Mutating a minibinder against a Streptococcus peptidase

Our target is a Streptococcus peptidase, or possibly one domain of it: MTLLENAVFKTPVLRVNNRQLNIDFYQKNLGFRLVSEENAIAIFSSYGKKENRFVIEESPSVRTRAVEGPKKVNQIIIKTSQPKDIEQLLAHGAKADKVYIGQNGYAFETISPEGDHFLLHAEEDVSHLELTDLPSLTKDDAFKGLSDFTFEKIVLNVLDQENSRDFYLKIFEGEFPIELDFVQMQGPDLALEPHIAWDLEILEVGVPKDFDLAKLKSQLEAKGVSIYLDTKETVLVLSDPSLIEIWFMK

We start from this 65-residue minibinder: GFSPYLLQKKEVIIQIARTQDFPNFAAIVKFVSDKYHVKKDEVAEIAKEYMTEEQYKQLLEEMKQ

Computed backbone of the complex, before any changes:
């Protein structure tokens, strides 16, 4: 019997200063497909898998400020099954701060307008990536964007590496549905409440419609964690040691 | 209408805000309205499910100011 059976990591939710500027960035540089833009929120998917999701939330500078010092995101690592899509992003002028070659084609790093760092690759093992020069590549005029993507790993800057690692390992019994790594740093905003600055707000996890969130709430509360469960029992929310929210959603 | 996903997020934020130190429901409505760029009337309509009839009437009166 497992704590998080059939849970699937869905998306980080990133707060941004300018929705359109960030939409343009994610479309051009990471090949995401804009599928919904409602109010403050833009939702992206891929061109081949409707279940793929990425979310940004606009908060204009009148209400929100830039992070002081290191942001909570060190790097978000995105994998696609289609190395040709990465080639086509590069061929169409994706902003690649570093380009790599690996066993399964090219990979590249890119930095969002909010200073969030991404690695996009198609490797089975990213340790094989080697820095390379940007190649000369032929455009395919039919290329639209990524056919699929998954968030493979998120590397977080944290005030206390052991505390953050222990939280995820002990609270979720090693079952958290995305690999997380932690880099110990100092910074005034590394445990800031999520609504104050443009930074990582939420880690969203999908659970099946028949998942027992009330049972999960009881199990997590028994470990000393404060848990919110909505009245319809469709969303469970808690905070990690950095005050990043974790949402389990049906 | 609302997409089910986006409605779900708005409902949860309203309910979480009720556990915070807001002075009244109108302040919660303003917070959610500002957060998601949603009209206060729309937020109030979503919040109605989580309020008594008296609370909702009081909210509407507070929002006229």
């Amino acid at each position: 019997m497992t704590l998080l059976e059939n849970a699937v990591f869905k998306t980080p939710v990133l707060r941004v200063n300018n929705r359109q500027l960030n939409i343009d960035f994610y479309q051009k540089n990471l090949g995401f497909r804009l599928v919904s833009e409602e109010n403050a929120i833009a939702i992206f998917s891929s061109y081949g898998k409707k279940e793929n999701r990425f979310v940004i939330e606009e908060s204009p500078s009148v209400r929100t400020r830039a992070v002081e010092g290191p942001k909570k995101v060190n790097q978000i690592i995105i994998k696609t099954s289609q190395p040709k899509d990465i080639e086509q992003l590069l061929a169409h002028g994706a902003k690649a701060d570093k380009v790599y070659i690996g066993q399964n084609g090219y990979a590249f790093e890119t930095i969002s307008p909010e200073g969030d760092h991404f690695l996009l690759h198609a490797e089975e093992d990213v340790s094989h990536l080697e820095l390379t020069d940007l190649p000369s590549l032929t455009k395919d005029d039919a290329f639209k964007g990524l056919s699929d993507f998954t968030f493979e790993k998120i590397v977080l800057n944290v005030l206390d590496q052991e505390n953050s690692r222990d939280f995820y390992l002990k609270i979720f019994e090693g079952e958290f549905p995305i690999e997380l790594d932690f880099v110990q740093m100092q910074g005034p905003d590394l445990a800031l409440e999520p609504h104050i600055a443009w930074d990582l707000e939420i880690l969203e996890v999908g659970v099946p419609k028949d998942f027992d969130l009330a049972k999960l709430k009881s199990q997590l509360e028994a470990k000393g964690v404060s848990i919110y469960l909505d009245t319809k029992e469709t969303v469970l929310v808690l905070s990690d040691p950095s005050l990043i929210e974790i949402w389990f959603m049906k | 209408g609302f997409s089910p996903y986006l409605l779900q997020k708005k409902e949860v934020i309203i309910q979480i805000a009720r556990t915070q130190d807001f002075p009244n429901f109108a302040a919660i409505v303003k917070f959610v309205s500002d957060k998601y760029h949603v009209k206060k009337d729309e937020v109030a309509e979503i919040a109605k499910e989580y309020m008594t009839e008296e609370q909702y009437k009081q909210l509407l009166e507070e929002m006229k100011q």

The site is a surface of strands and loops, where the target's hydrophobic Ile41, Val235 and Trp247 lie among charged residues such as Glu38, Glu204 and Lys232. The binder meets it mainly with its first helix, the end of its second helix and the loop that follows.

Every structure and binding effect here, however plausible, is computed rather than measured. We compare each design with the baseline, the best one so far, beginning with the starting sequence.

Design 1. In the Gln8Glu and Phe31Tyr variant, the predicted bond with the target is far weaker than in the baseline. Gln8, in the first helix, hydrogen-bonds to target Thr234 and rests against Val235 and Met249, while Phe31, in the second, has no regular partner. The variant cannot be placed reliably, and this pair alone cannot tell us which mutation matters.

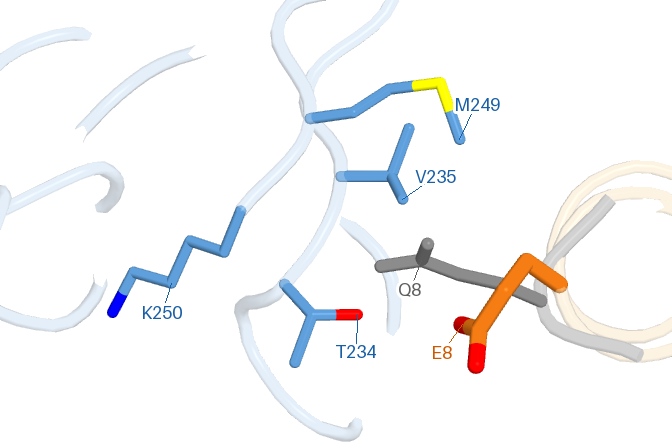
Gln8Glu overlaid on the baseline pose near target Thr234, Val235, Met249 and Lys250, with the old side chain gray, the new one orange and target residues blue. Only one of the repeated predictions is pictured each time, with dashes for its possible hydrogen bonds; the description keeps to bonds found in a majority of the models.

Design 2. Adding Gln8Glu alone should make binding far weaker. Again the pose is uncertain. Glutamate keeps glutamine's shape but cannot donate a hydrogen bond, so it may suit target Thr234 less well, and its charge may be costly beside hydrophobic Val235 and Met249.

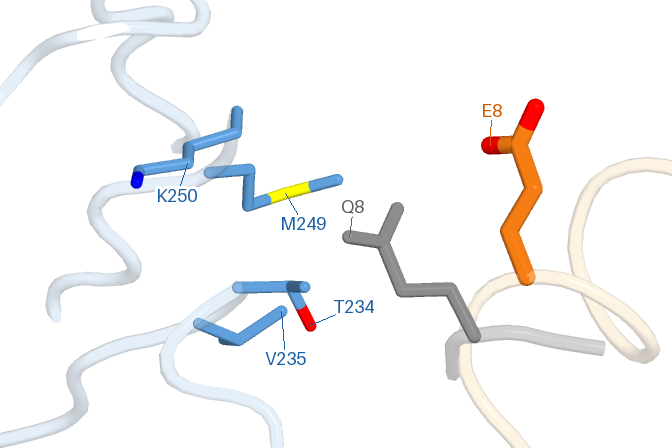
Gln8Glu with target Thr234, Val235, Met249 and Lys250.

Design 3. Phe31Tyr by itself is predicted to impair binding severely. We add just a hydroxyl to a ring with no consistent target contact, yet no dependable pose remains. The contacts don't explain this, but we now know that either mutation from design 1 is enough for a large predicted loss.

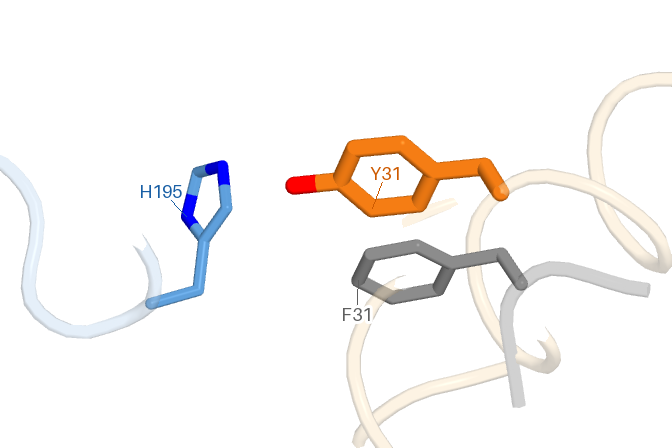
Phe31Tyr with target His195.

Design 4. If the binder undergoes Phe2Leu and Gln8Ser, its complex is expected to form far less readily, and its position becomes uncertain. Phe2, in the opening loop, has no lasting contact in the baseline. Serine may be too short to bridge target Thr234, Val235 and Met249 as Gln8 does, though we cannot separate the two mutations.

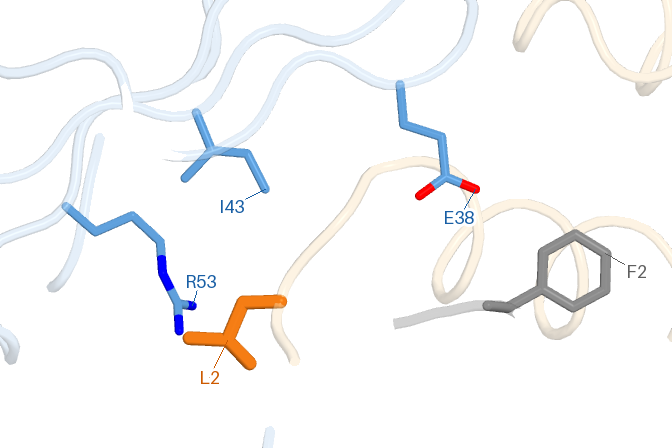
Phe2Leu overlaid on the baseline pose near target Glu38, Ile43 and Arg53.

Design 5. With Val43Ile, predicted affinity goes sharply down. This binder position is in the third helix, and neither side chain keeps in contact with the target. The extra carbon might disturb the binder's own packing, but the interface offers no explanation.

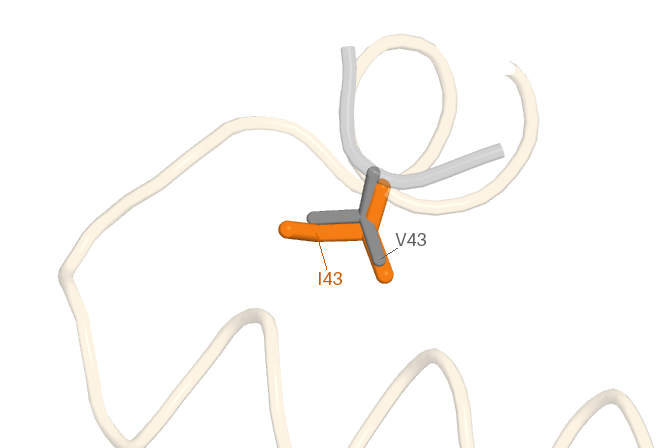
Val43Ile, with no target residue close enough to draw.

Design 6. The Lys9Asp variant shows far poorer predicted binding. From the first helix, Lys9 lies against target Ile41 and Trp247 and forms a salt bridge with Glu204. The variant has no trustworthy pose, plausibly because aspartate removes the long hydrocarbon stretch and brings a negative charge toward that glutamate.

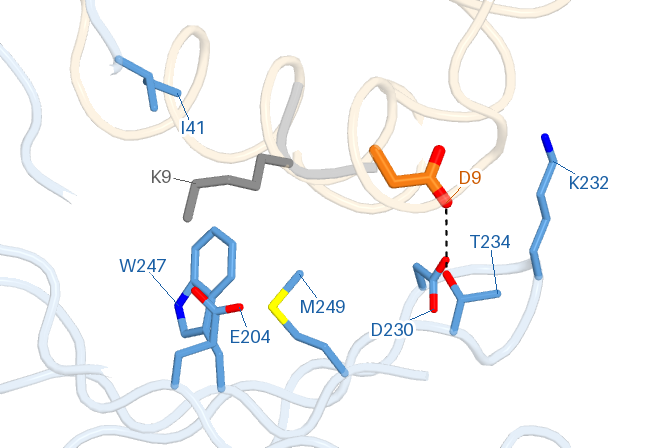
Lys9Asp with target residues including Ile41, Glu204 and Trp247.

Design 7. In the Gln8Glu and Gln55Glu variant, the modelled bond is far weaker than in the baseline, with no clear placement. Gln55, in the fourth helix, has no regular target partner. Disturbing Gln8's contacts with target Thr234, Val235 and Met249 could account for the result, and the second mutation brings no apparent rescue.

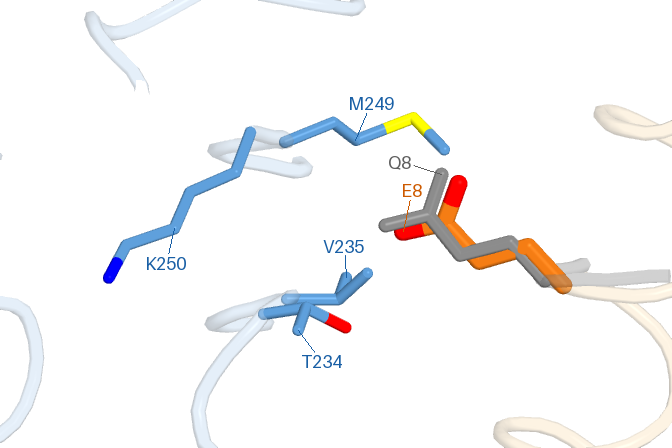
Gln8Glu overlaid on the baseline pose near target Thr234, Val235, Met249 and Lys250.

Design 8. Adding Leu6Met and Lys9Arg should make binding far weaker. Leu6, in the first helix, nestles against target Glu38, Ile41 and Ile43. Methionine stays hydrophobic, and arginine keeps the charge that pairs with target Glu204, yet the pose becomes unreliable. Shape may matter as well as chemistry, at either position or both.

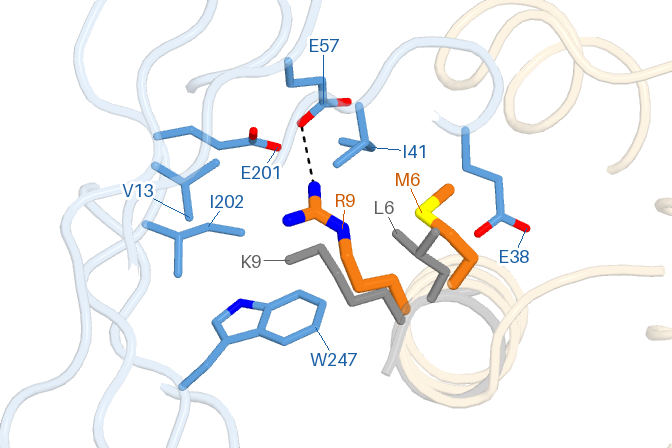
Lys9Arg and Leu6Met with target residues including Glu38, Ile41 and Trp247.

Design 9. Ile13Thr is predicted to improve binding greatly. Ile13, in the first helix, presses against target Trp247, whereas threonine only grazes it. Less contact is no obvious reason for a gain, but perhaps a smaller, more polar residue lets the helix settle better. We carry Ile13Thr forward in the new baseline.

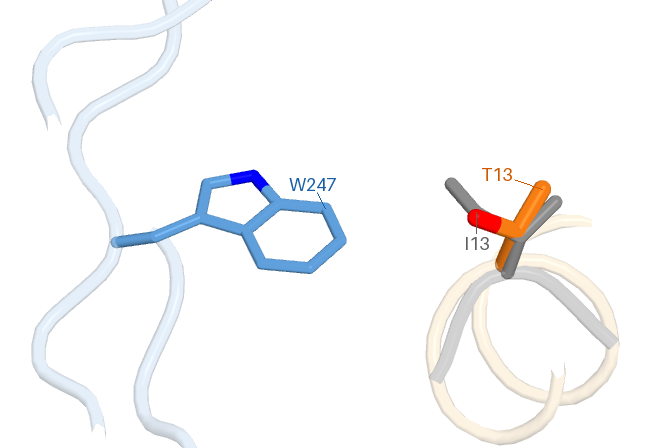
Ile13Thr with target Trp247.

Design 10. If the binder undergoes Phe2Leu and Val12Lys, its complex is expected to form far less readily. In this baseline Phe2 touches target Val35, Ser36 and Ile43, while Val12, in the first helix, sits against Asp230, Val235 and Trp247. The variant finds no convincing pose. Lysine may fit that largely hydrophobic spot badly despite the nearby aspartate, though Phe2Leu could contribute.

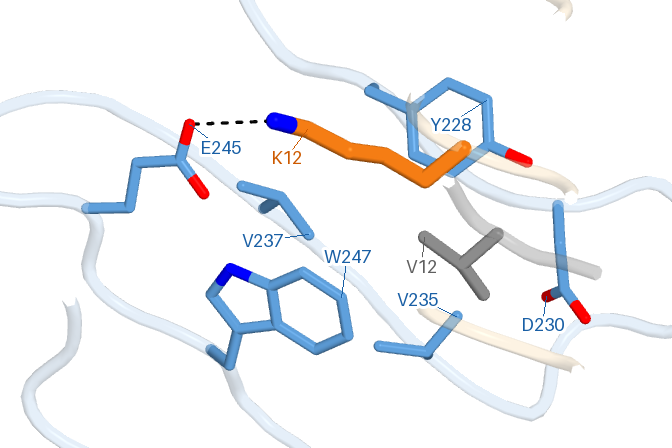
Val12Lys with target residues including Asp230, Val235 and Trp247.

Design 11. With Phe31Tyr on this baseline, predicted affinity drops steeply. Both rings lie against target His195, but things shift elsewhere. Binder Val12 exchanges target Asp230 for Tyr228, Gln8 leaves target Met249, and Glu11 loses its salt bridge to target Lys232. The hydroxyl may alter how the binder's helices sit together, which would also fit design 3.

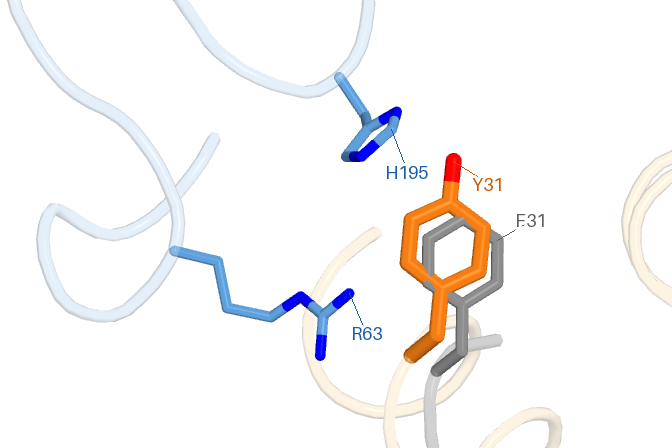
Phe31Tyr with target Arg63 and His195.

Design 12. The Val38Leu variant shows far poorer predicted binding and cannot be positioned with confidence. Binder Val38, in the loop after the second helix, touches target Asn39. A longer side chain might displace its neighbours Tyr36 and His37, which make backbone hydrogen bonds with this target loop.

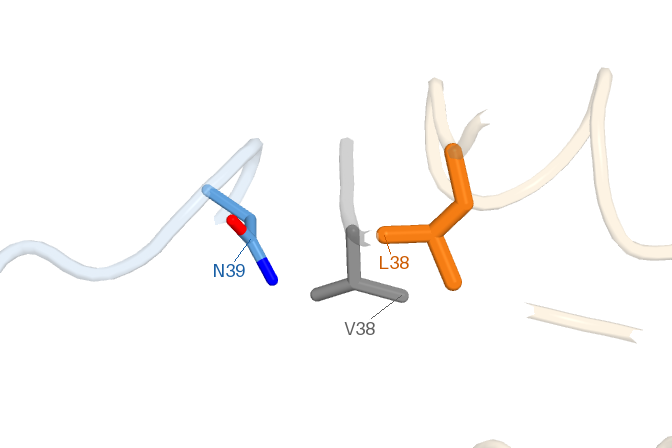
Val38Leu with target Asn39.

Design 13. In the Phe2Thr and Gln8Leu variant, the computed bond is far weaker than in the baseline, and the pose is unresolved. Threonine removes the ring lying against target Val35, Ser36 and Ile43. Leucine could suit target Val235 and Met249, but its side chain cannot hydrogen-bond to Thr234. Either loss may matter.

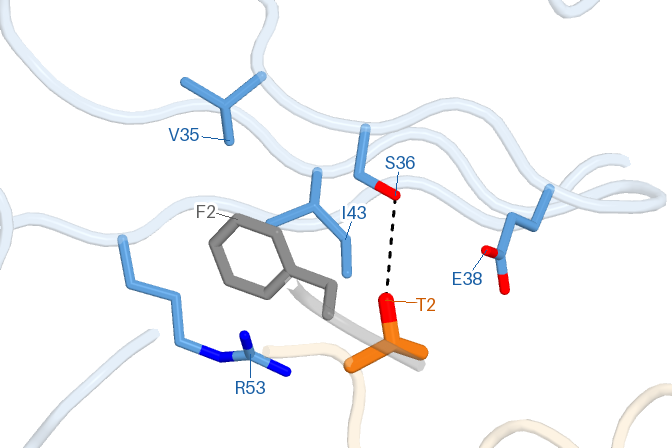
Phe2Thr with target Val35, Ser36, Glu38, Ile43 and Arg53.

Design 14. Adding Leu6Asn and Gln8Ala should make binding far weaker. Asparagine puts a polar group where Leu6 meets target Glu38 and Ile41, and alanine removes the amide that binds target Thr234. With no reliable pose, we can only suspect that the first helix loses its grip at one or both places.

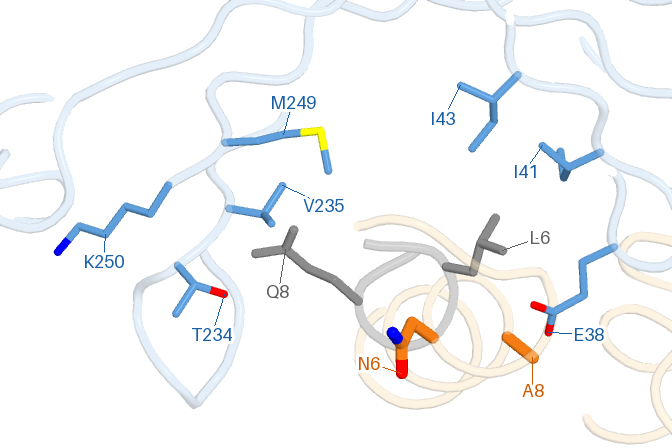
Gln8Ala and Leu6Asn overlaid on the baseline pose near target residues including Glu38, Ile41, Thr234 and Val235.

Design 15. Gln15Arg with Tyr50Arg is predicted to impair binding severely. Gln15, in the first helix, hydrogen-bonds to target Tyr228 and to both the side chain and backbone of Thr231. Tyr50, in the third helix, leans on that same threonine. The variant's placement is uncertain, perhaps because the arginines disrupt this network and add positive charge near target Lys232.

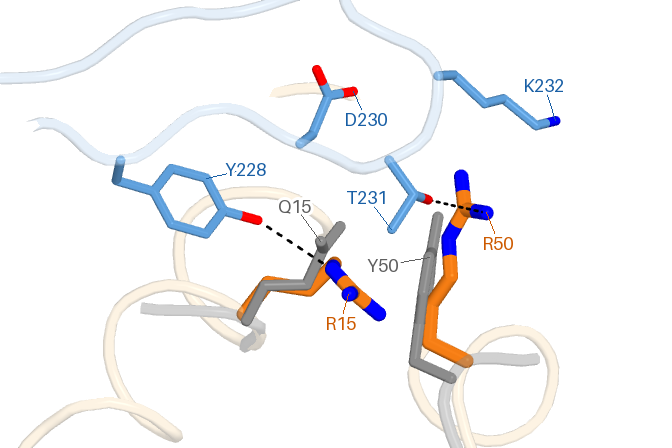
Gln15Arg and Tyr50Arg with target Tyr228, Asp230, Thr231 and Lys232.

Design 16. If the binder undergoes Lys10Leu and Arg18Leu, its complex is expected to form more readily. Both lie in the first helix, where Lys10 only brushes target Glu38 and Arg18 has no regular partner. Neither leucine holds a target contact, but binder Ser3 gains hydrogen bonds to target Glu38 and Tyr5 reaches target Ile41, while Leu6 leaves Ile41 and Gln8 leaves Met249. The benefit seems indirect, perhaps a reseating of the helix, and we cannot assign it to either mutation. Both join the baseline.

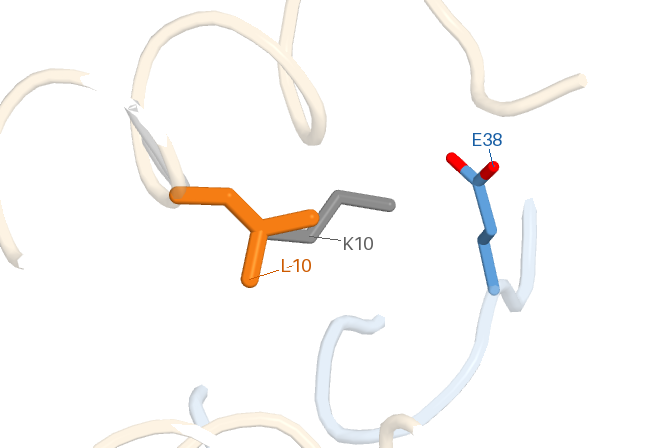
Lys10Leu with target Glu38.

Design 17. With Glu11Trp and Thr13Trp, predicted affinity goes down. Trp11 replaces a salt bridge to target Lys232 with simple contact and a hydrogen bond to Asp230, and Trp13 restores close contact with target Trp247. Binder Tyr5 gains target Val55, but Val12 loses target Asp230 and Tyr50 loses a hydrogen bond to target Lys232. The cost may lie in the missing charge pair, or in bulk at position 13, which would fit design 9.

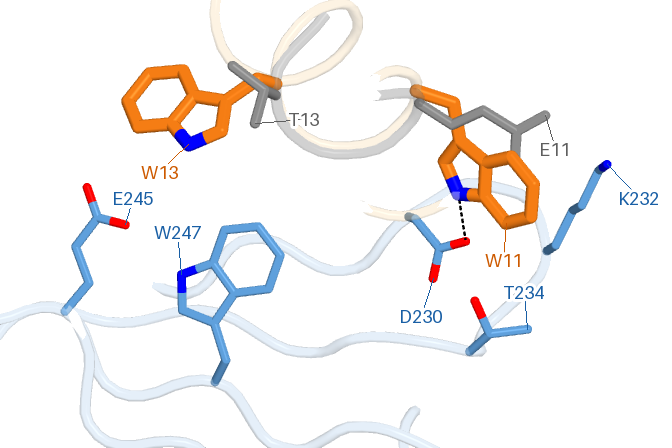
Glu11Trp and Thr13Trp with target Asp230, Lys232, Thr234, Glu245 and Trp247.

Design 18. The Phe2Tyr and Glu49Tyr variant shows essentially unchanged predicted binding. Either ring at position 2 only skims target Glu38 and Asn39. In the third helix, Glu49's salt bridge and Tyr50's hydrogen bond to target Lys232 both disappear, so they seem dispensable unless Phe2Tyr compensates. We keep the baseline.

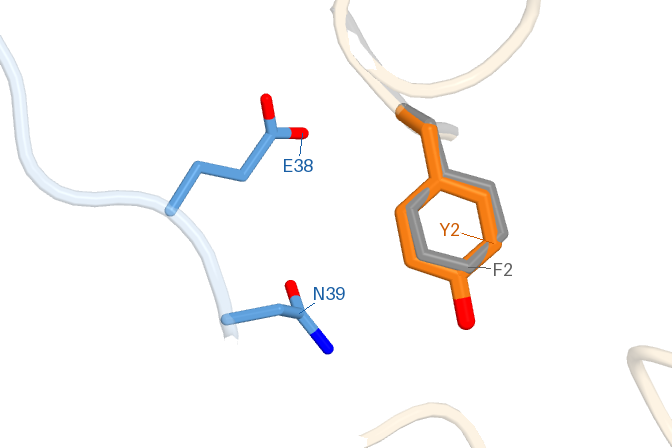
Phe2Tyr with target Glu38 and Asn39.

Our best is design 16, which carries Lys10Leu, Ile13Thr and Arg18Leu. Its modelled interface is confident, and it is predicted to bind far better than the start: GFSPYLLQKLEVTIQIALTQDFPNFAAIVKFVSDKYHVKKDEVAEIAKEYMTEEQYKQLLEEMKQ

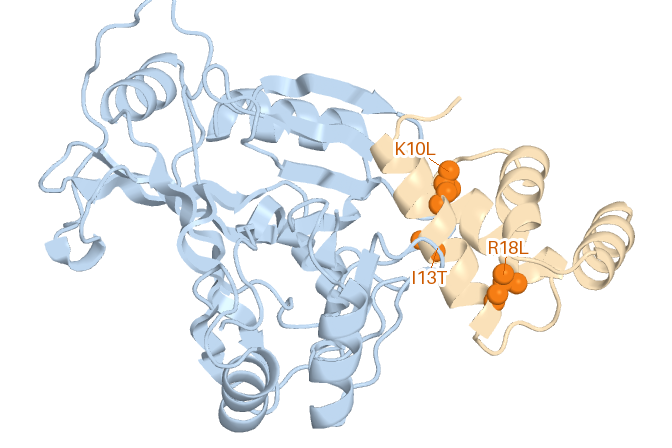
The whole final complex, with the target pale blue, the binder pale orange and the side chains that differ from the start as orange spheres.

So what does this target want? Along the binder's first helix, the predictions favor a neutral amide at position 8 for target Thr234, and a long, positive lysine at 9 for Glu204 and Trp247. They favor threonine over isoleucine at 13, and leucines at 10 and 18 as a pair. With less direct evidence, they support keeping Leu6, a compact hydrophobic Val12 against target Val235 and Trp247, Glu11 for target Lys232, and Gln15 for target Tyr228 and Thr231.

Other contacts in the model go untested. Binder Tyr5 and Ile16 cover hydrophobic patches, Lys35 pairs with target Glu57 and Glu201, and Tyr36 and His37 hold the target loop at Asn39 and Ala40.

The predictions argue against acidic residues at binder positions 8 and 9, and more tentatively against charge at 12 or bulk at 13. They also disfavor even slight enlargement of binder Phe31, Val38 or Val43, so a conservative mutation can be costly here even without a direct target contact.